Designing a nanobody against an actinomycete PucR C-terminal helix-turn-helix domain-containing protein

The target, a PucR C-terminal helix-turn-helix domain-containing protein: MLDVATQFNDVGIFDLNDLGLRVAMAGEPELGTLLVQRYLAPVNVQGDFGTELITTLREYFVAERQIARAARKLGIHPNSMRYRLHRFEEIVDVSLEDPKVLTELWWALEYAYVHQNDVRIAVE

The starting nanobody, numbered sequentially along its chain: EVQLLESGGGLVQPGGSLRLSCAASGRTFSDYTMGWFRQAPGKGREFVATILSLTKKPYYGDSVKGRFTISRDNSKNTAYLQMNSLRAEDTAVYYCAALDSDSWLVGDKDYYDYWGQGTQVTVSS

The predicted pose of the binder on its target:
Amino acid sequence: MLDVATQFNDVGIFDLNDLGLRVAMAGEPELGTLLVQRYLAPVNVQGDFGTELITTLREYFVAERQIARAARKLGIHPNSMRYRLHRFEEIVDVSLEDPKVLTELWWALEYAYVHQNDVRIAVE
Amino acid sequence: EVQLLESGGGLVQPGGSLRLSCAASGRTFSDYTMGWFRQAPGKGREFVATILSLTKKPYYGDSVKGRFTISRDNSKNTAYLQMNSLRAEDTAVYYCAALDSDSWLVGDKDYYDYWGQGTQVTVSS
């Protein structure tokens, strides 16, 4: 339990009270792997544009799915934001209006953030 | 740990076909995401195709979509790359690679853990 809390706190996000569902993520690596393969791997093969899409999706969730707020934070026009979200839907063949998709995508993004940072630190 | 050995390379005419094989030895093959990369003379290593360990779905680089097909046979510990409608620009050393993690960074050569020695494919008249 403390190891999980330290892992998330090292990325500068929250205290222990905010860990909630993230504690479950640490205990479910097989689910995490499945979800990142389903939602993020198809995007990663797009190269630099794929990296851009991942960043866009993260800001979309931070902005509570408000396009104008996310676009402002990214420094892009709202139409560019809509384009990127549509491209993601096409690449993964899902709808961002589907609550199941939103839940699984959020899980994938959070799991990848923690796991990617750990992988990069270990490799370096 | 896994060791990878590519085979099936060779000389082929434009428009022809080749099938590359990547035999894996060592630990359980089914746990790996498998990828193919290629390196043409004077260029860096380019992503060609990947087939994911859990979803089993294949993905392709733009230059080979519709012409190449990646597949795997877990009972034979082998990944395959069927290359059709070959062009001169497909000439390269083709490398098989394995990703021993739950990573989603499957298009990025720097994250693949294990590599074969490569097999030459030459497309020429």

All structures and changes in binding described here are computational predictions, and none is confirmed by measurement.

Round 1. The binder takes three swaps: Ser53 to His in CDR2, and Trp104 to Gln and Leu105 to Tyr in CDR3. Ser53 hydrogen-bonds to target Gln37, Leu105 touches target Gln116, and Trp104 nestles among target Val36, Leu40, Ala41, Asn44, Ile54 and Ala112. With these swaps, the binder is predicted to hold the target more loosely, so the starting design remains the parent sequence. His53 keeps the hydrogen bond and Tyr105 meets target Asn44, but Gln104 reaches only target Leu40 and Asn44. Removing a large ring from a mostly hydrophobic patch is a likely cost, though that swap is not isolated.

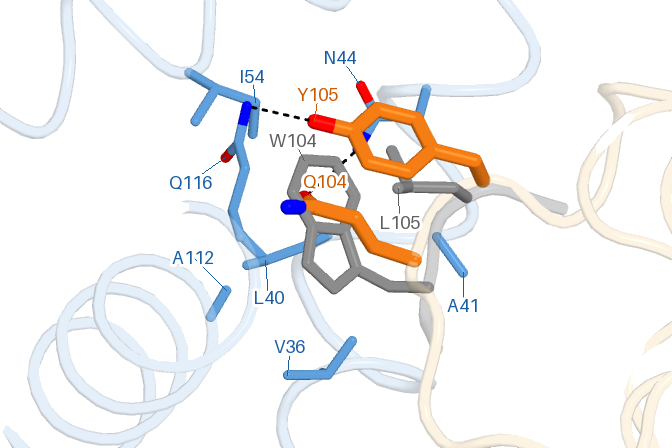
Trp104 to Gln and Leu105 to Tyr, old side chains gray and new ones orange, with target residues including Leu40, Asn44 and Gln116 in blue. Dashes in these pictures mark polar contacts in a single prediction; the discussion ignores those that don't recur across predictions.

Round 2. Asp102 to Met replaces a CDR3 residue that touches target Thr33 and hydrogen-bonds to target Tyr111. The modelled variant associates about as readily as the parent sequence and is not kept. Met102 lies against target His115 instead, suggesting that the aspartate's contacts are replaceable.

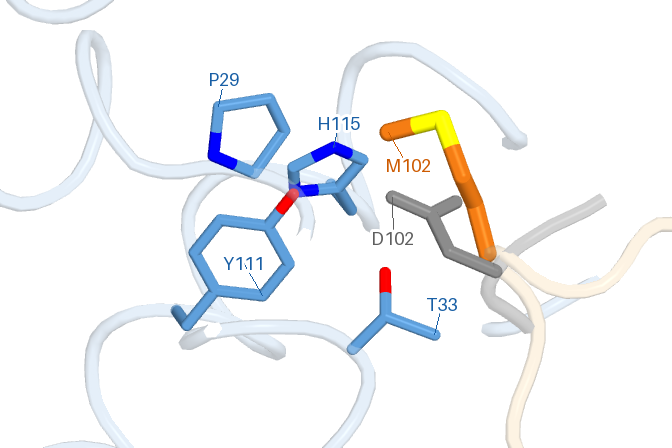
Asp102 to Met, with target Thr33, Tyr111 and His115.

Round 3. Asp102 to Ser, Trp104 to Tyr and Leu105 to Arg change the residues facing target Tyr111, the hydrophobic patch and target Gln116, respectively. Of parent and variant, the better predicted binder is the variant, which becomes the parent sequence. Ser102 only grazes the target, Tyr104 retains most of the tryptophan's contacts, and Arg105 forms a salt bridge with target Asp118. The backbone of binder Ser101 also gains a hydrogen bond to target Gln37. A smaller ring apparently suffices for the patch, but no single swap can take the credit.

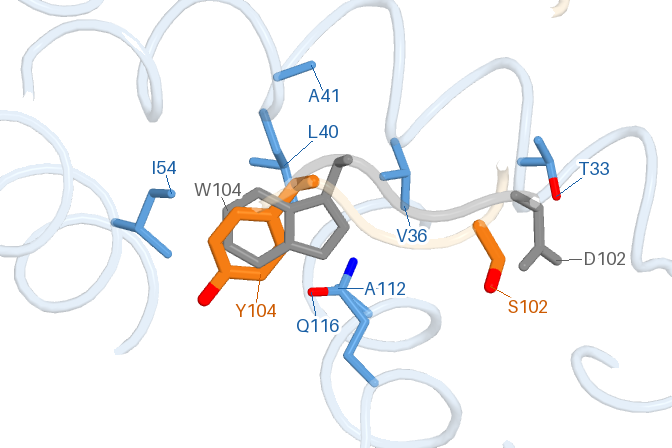
Trp104 to Tyr and Asp102 to Ser, with target Thr33, Val36, Leu40 and Ala112.

Round 4. Arg105 to Asn puts a neutral amide in place of the charge paired with target Asp118. The swap is predicted to leave the binder about as able to bind, and Arg105 stays. Asn105 hydrogen-bonds to target Asn44 and Gln116, while binder Val106 and Gly107 lose their backbone bonds to target Asn44. Either the new bonds compensate or the lost interactions contribute little.

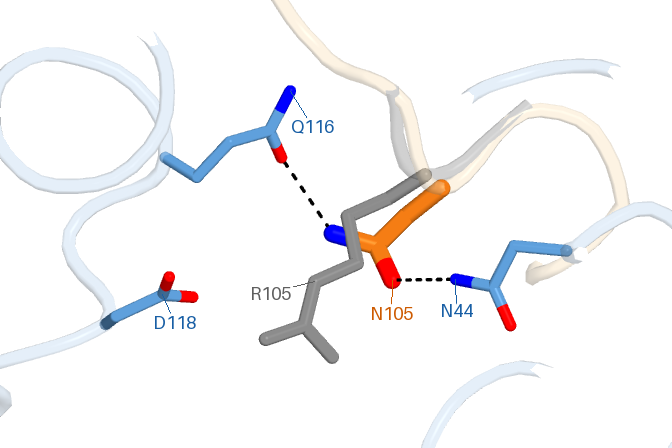
Arg105 to Asn, with target Asn44, Gln116 and Asp118.

Round 5. Ser102 to Gly and Ser103 to Gly alter residues that merely brush the target, while Tyr104 to Phe alters the ring in the hydrophobic patch. One would expect this variant to bind far more weakly than the parent sequence, which stands. Phe104 still fills the patch, but the glycines make little or no contact, and CDR3 loses backbone bonds to target Gln37 and Asn44. Adjacent glycines may leave the loop too flexible to hold its binding shape.

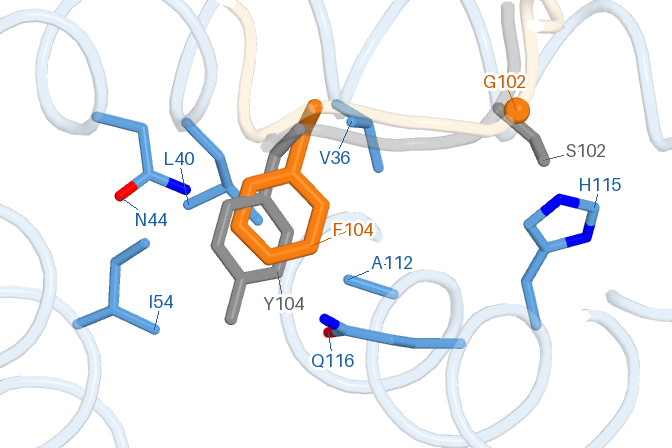
Tyr104 to Phe and Ser102 to Gly, with target Val36, Leu40, Ile54 and His115.

Round 6. The swaps are Leu54 to Thr, Val106 to Leu and Gly107 to Asn. In CDR2, Leu54 rests against target Thr33, Leu34 and Gln37; in CDR3, Val106 touches target Ala41 and, like Gly107, bonds through its backbone to target Asn44. Predicted binding is far looser, and the swaps are dropped. The variant cannot be placed reliably on the target, so there are no contacts to explain the loss.

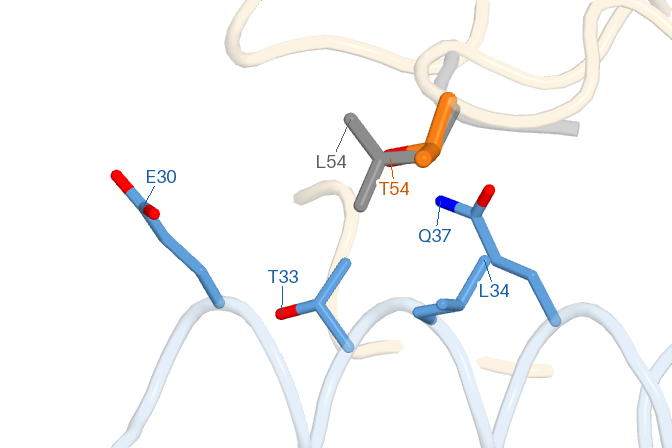
Leu54 to Thr, with target Glu30, Thr33, Leu34 and Gln37.

Round 7. Val106 to Tyr, alone, enlarges the side chain resting on target Ala41. The modelled variant associates far less readily than the parent sequence, so valine stays. Tyr106 touches target Gln37 and Ala41, but binder Leu52 loses target Ala41, binder Ser101 loses its bond to target Gln37, and the salt bridge disappears. The ring probably crowds a spot where CDR2 and CDR3 meet over the target helix.

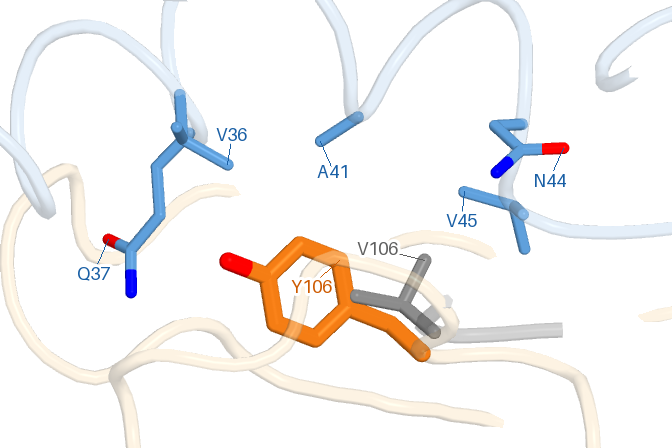
Val106 to Tyr, with target Gln37, Ala41 and Asn44.

Round 8. Ser53 to Gly, Ser103 to Tyr and Val106 to Ile come together. Ser53 hydrogen-bonds to target Gln37, Ser103 skims target Val36 and Gln116, and Val106 sits on target Ala41. Of the two designs, the parent sequence is the better predicted binder and is retained. Tyr103 reaches target Gln116 and Arg120, and Ile106 adds target Val45. However, Gly53 lacks the serine's hydrogen bond, binder framework residue Phe47 loses target Val45, and the salt bridge goes. The added contacts seem not to repay the disturbance.

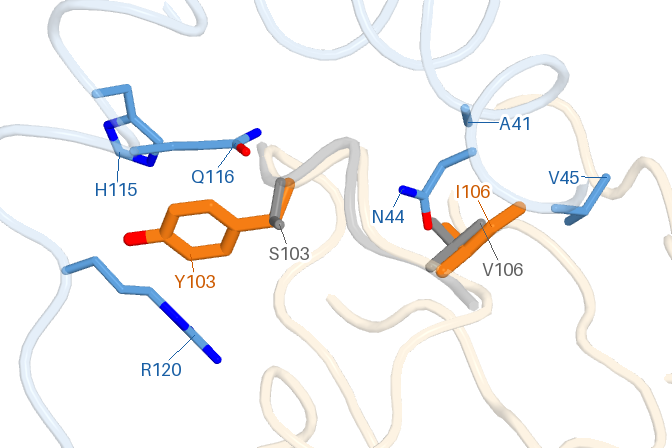
Val106 to Ile and Ser103 to Tyr, with target Ala41, Val45, Gln116 and Arg120.

Round 9. Tyr104 to Phe removes only the hydroxyl from the ring lying among target Val36, Leu40, Asn44, Ile54 and Ala112. The binder is predicted to remain about as able to bind, and Tyr104 stays. Phe104 keeps those neighbors except Val36, while binder Arg105 loses its salt bridge. The ring appears to matter more than its hydroxyl, which points toward the glycines as the trouble in round 5.

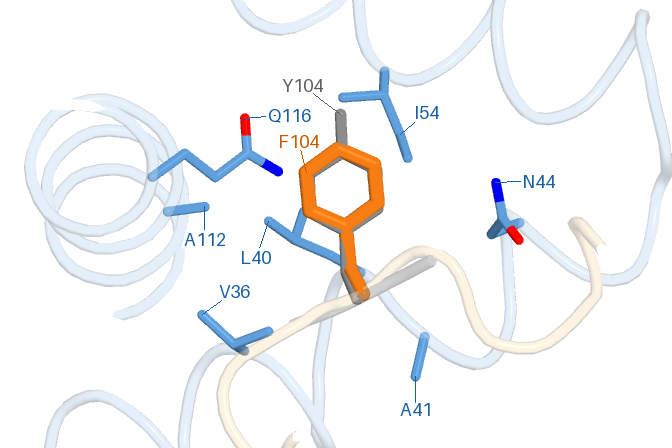
Tyr104 to Phe, with target Val36, Leu40, Ile54 and Ala112.

Round 10. Ser53 to Asn, Tyr59 to Trp and Val106 to Leu all add bulk. Ser53 bonds to target Gln37, Tyr59 in CDR2 covers target Pro42 and Val45, and Val106 meets target Ala41. One would expect far weaker binding than with the parent sequence, which carries on. Asn53 and Trp59 keep their predecessors' partners and Leu106 adds target Val45, but the backbone bonds to target Asn44 vanish. Round 4 loses those bonds without evident cost, so a poor fit of the larger side chains may matter more.

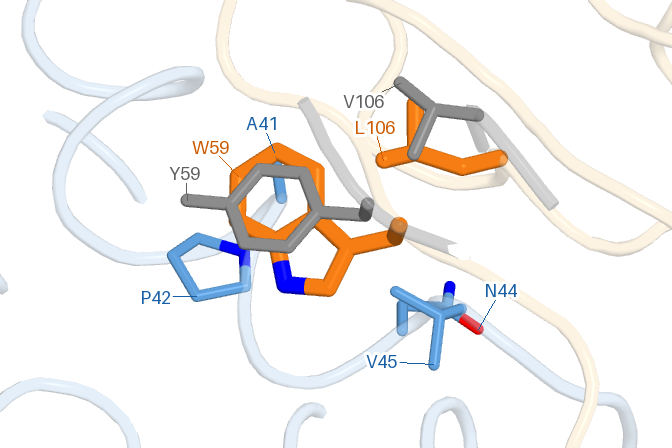
Val106 to Leu and Tyr59 to Trp, with target Ala41, Pro42, Asn44 and Val45.

Round 11. Leu52 to Phe and Thr55 to Ile in CDR2 accompany Arg105 to Leu. Leu52 lies against target Gln37 and Ala41, Thr55 contacts target Gln37, and Arg105 pairs with target Asp118. This combination is computed to bind far more loosely and is set aside. Phe52 adds target Pro42, Ile55 preserves the threonine's contacts, and Leu105 hardly reaches the target. Since the salt bridge seems dispensable elsewhere, the CDR2 swaps may contribute, but the contacts do not explain so large a drop.

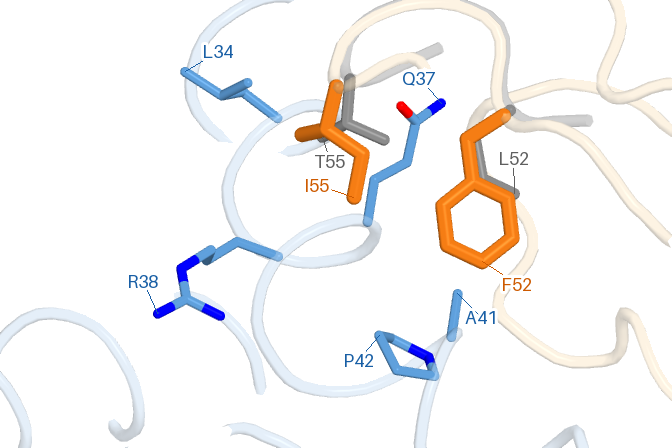
Leu52 to Phe and Thr55 to Ile, with target Gln37, Ala41 and Pro42.

Round 12. Ser101 to Gly removes the side chain from a CDR3 residue whose backbone bonds to target Gln37. The modelled variant associates more readily and becomes the parent sequence. Gly101 keeps that bond, binder Arg105 settles against target Asp118, and binder Tyr111 gains contact with target Arg120, although binder Leu54 sits less closely against target Gln37. Glycine permits backbone angles that serine disfavors, which may let the loop seat itself better.

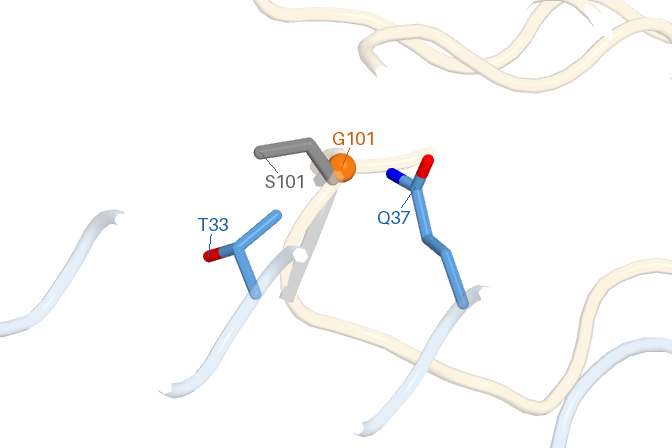
Ser101 to Gly, with target Thr33 and Gln37.

Round 13. Arg105 to Ser shortens a residue that now engages both the charge and the backbone of target Asp118. Neither design is clearly the better predicted binder, so the parent sequence stands. Ser105 hydrogen-bonds to target Asp118, while binder Tyr104 loses its bond to that residue and the backbone bonds to target Asn44 disappear. As in round 4, a neutral polar side chain seems able to stand in for arginine.

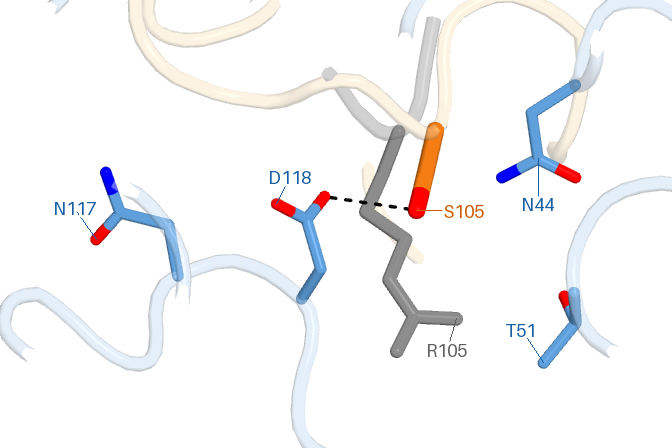
Arg105 to Ser, with target Asn44, Asn117 and Asp118.

Round 14. The swaps are Leu52 to Ile, Tyr59 to Arg and Gly101 to Lys. Leu52 touches target Gln37 and Ala41, Tyr59 covers target Pro42 and Val45, and Gly101 bonds to target Gln37. The swaps are predicted to leave the binder far less able to bind, and none is kept. The new residues retain those partners, but binder Thr55 loses its backbone bond to target Gln37. Placing a charge over nonpolar residues could be costly, as could giving up glycine's freedom; this round cannot separate the effects.

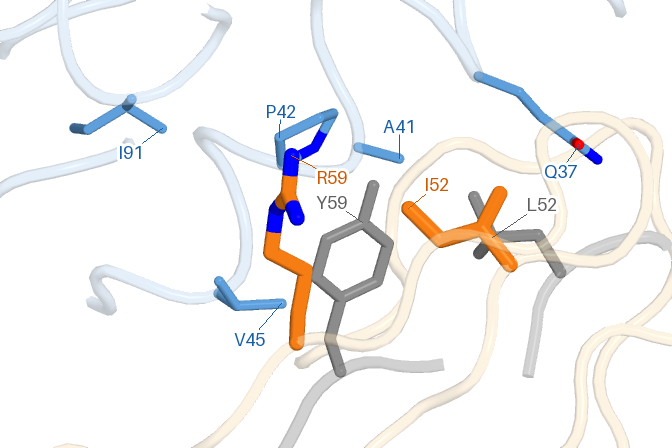
Leu52 to Ile and Tyr59 to Arg, with target Gln37, Ala41, Pro42 and Val45.

Round 15. Leu52 to Phe now comes alone, changing the side chain against target Gln37 and Ala41. One would expect this variant to bind more weakly than the parent sequence, so leucine stays. Phe52 extends to target Pro42, while binder Arg105 loses its close fit and salt bridge with target Asp118. The rigid ring may shift how the binder sits on the helix, outweighing the extra contact.

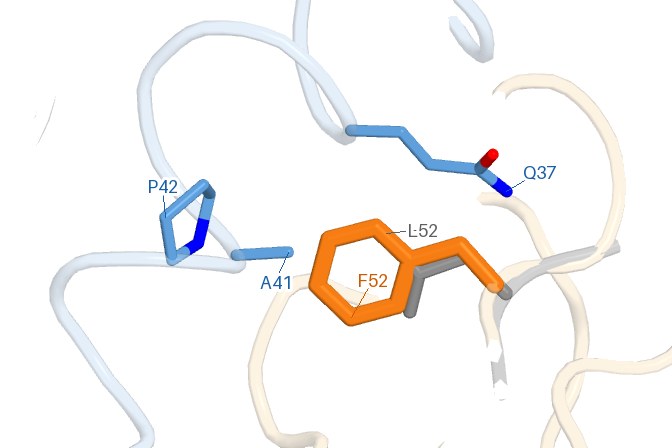
Leu52 to Phe, with target Gln37, Ala41 and Pro42.

Round 16. Leu52 to Ile and Thr55 to Tyr change neighbors of target Gln37, while Ser103 to Arg changes a residue grazing target Val36 and Asn117. Predicted binding is far looser, and the parent sequence is unchanged. No dependable arrangement of the complex emerges, so the cause remains open.

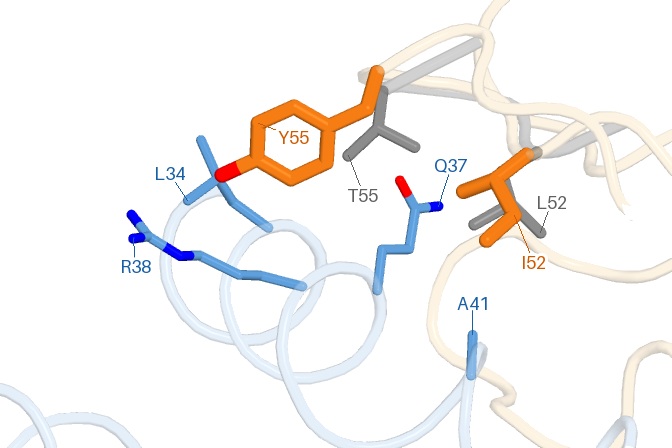
Thr55 to Tyr and Leu52 to Ile, with target Leu34, Gln37, Arg38 and Ala41.

Round 17. Thr50 to Asp and Ser53 to Gly in CDR2 join Asp110 to Asn in CDR3. Thr50 brushes target Val45, Ser53 bonds to target Gln37, and Asp110 has no lasting target contact. The variant is predicted to associate far less readily and is discarded. Its position on the target is too uncertain to read contacts from, though a new charge near target Val45 and the missing serine hydroxyl are plausible costs.

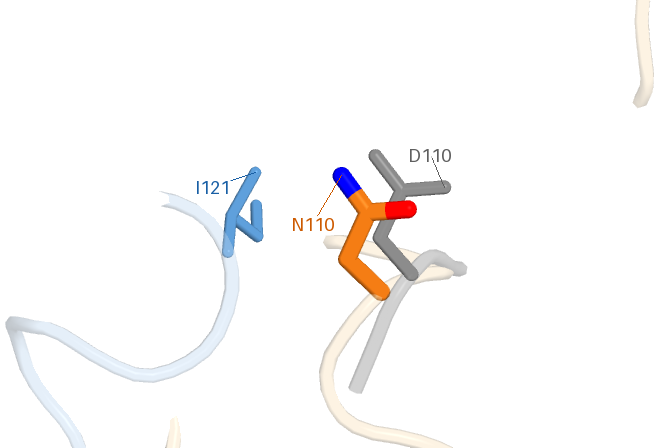
Asp110 to Asn, with the variant laid onto the parent's pose and target Ile121 drawn.

Round 18. Ser102 to Ile puts a branched, nonpolar side chain on a residue whose backbone bonds to target Asn117. Of the two designs, the better predicted binder is the parent sequence, which is kept. Ile102 lies against target Tyr111 and His115 and bonds through its backbone to target Gln116, while binder Tyr104 and Arg105 each give up contact made with target Asp118. Isoleucine may pull the loop out of place. Bulk alone is an incomplete explanation, since methionine matches aspartate here in round 2.

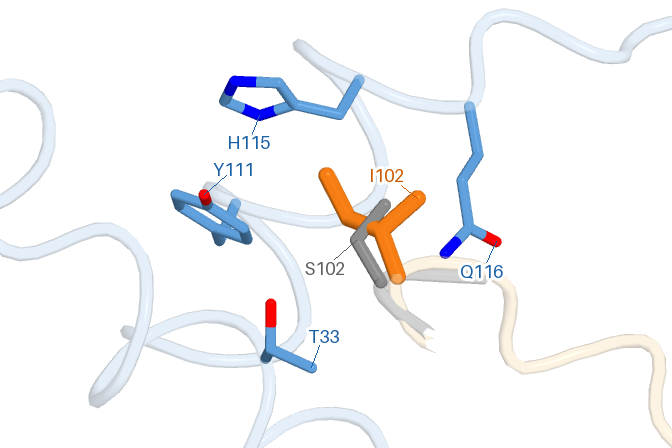
Ser102 to Ile, with target Thr33, Tyr111, His115 and Gln116.

The best design overall comes from round 12 and carries Ser101 to Gly, Asp102 to Ser, Trp104 to Tyr and Leu105 to Arg. It is predicted to bind far better than the starting nanobody, with moderate confidence in the modelled interface.

Its sequence: EVQLLESGGGLVQPGGSLRLSCAASGRTFSDYTMGWFRQAPGKGREFVATILSLTKKPYYGDSVKGRFTISRDNSKNTAYLQMNSLRAEDTAVYYCAALDGSSYRVGDKDYYDYWGQGTQVTVSS

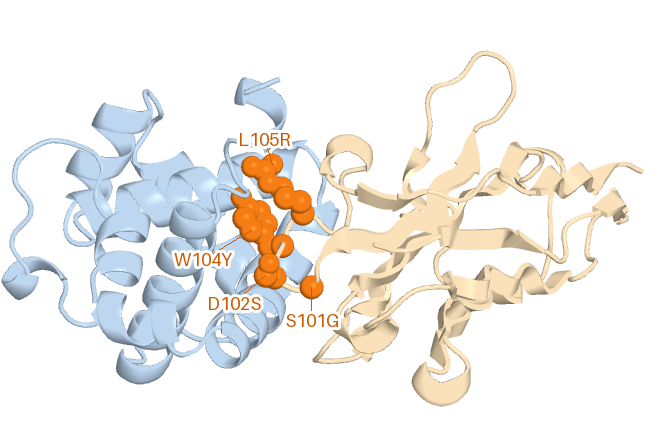
The final complex, target pale blue and binder pale orange, with side chains that differ from the start as orange spheres.

The predictions favor an aromatic ring at binder position 104, seated among target Leu40, Ile54 and Ala112, with tyrosine and phenylalanine about equal. Around it they favor glycine at 101, serine over isoleucine at 102, and a hydrogen-bonding side chain at 105, where arginine, asparagine and serine all serve. Compact Val106 suits target Ala41. In the final model, binder Tyr111 and Asp113 also engage target Arg120, though neither is varied.

In CDR2, the predictions favor keeping Leu52 against target Ala41, Tyr59 over target Pro42 and Val45, and Ser53, Leu54 and Thr55 hydrogen-bonded to target Gln37. Except at position 52, that advice rests on combined swaps.

Single swaps argue against aromatic bulk at binder positions 52 and 106. Combined swaps argue more tentatively against glutamine at 104, paired glycines at 102 and 103, and charges beside target Val45. Overall, the predictions favor side chains that let both loops fit the target together over larger ones that simply touch more of it.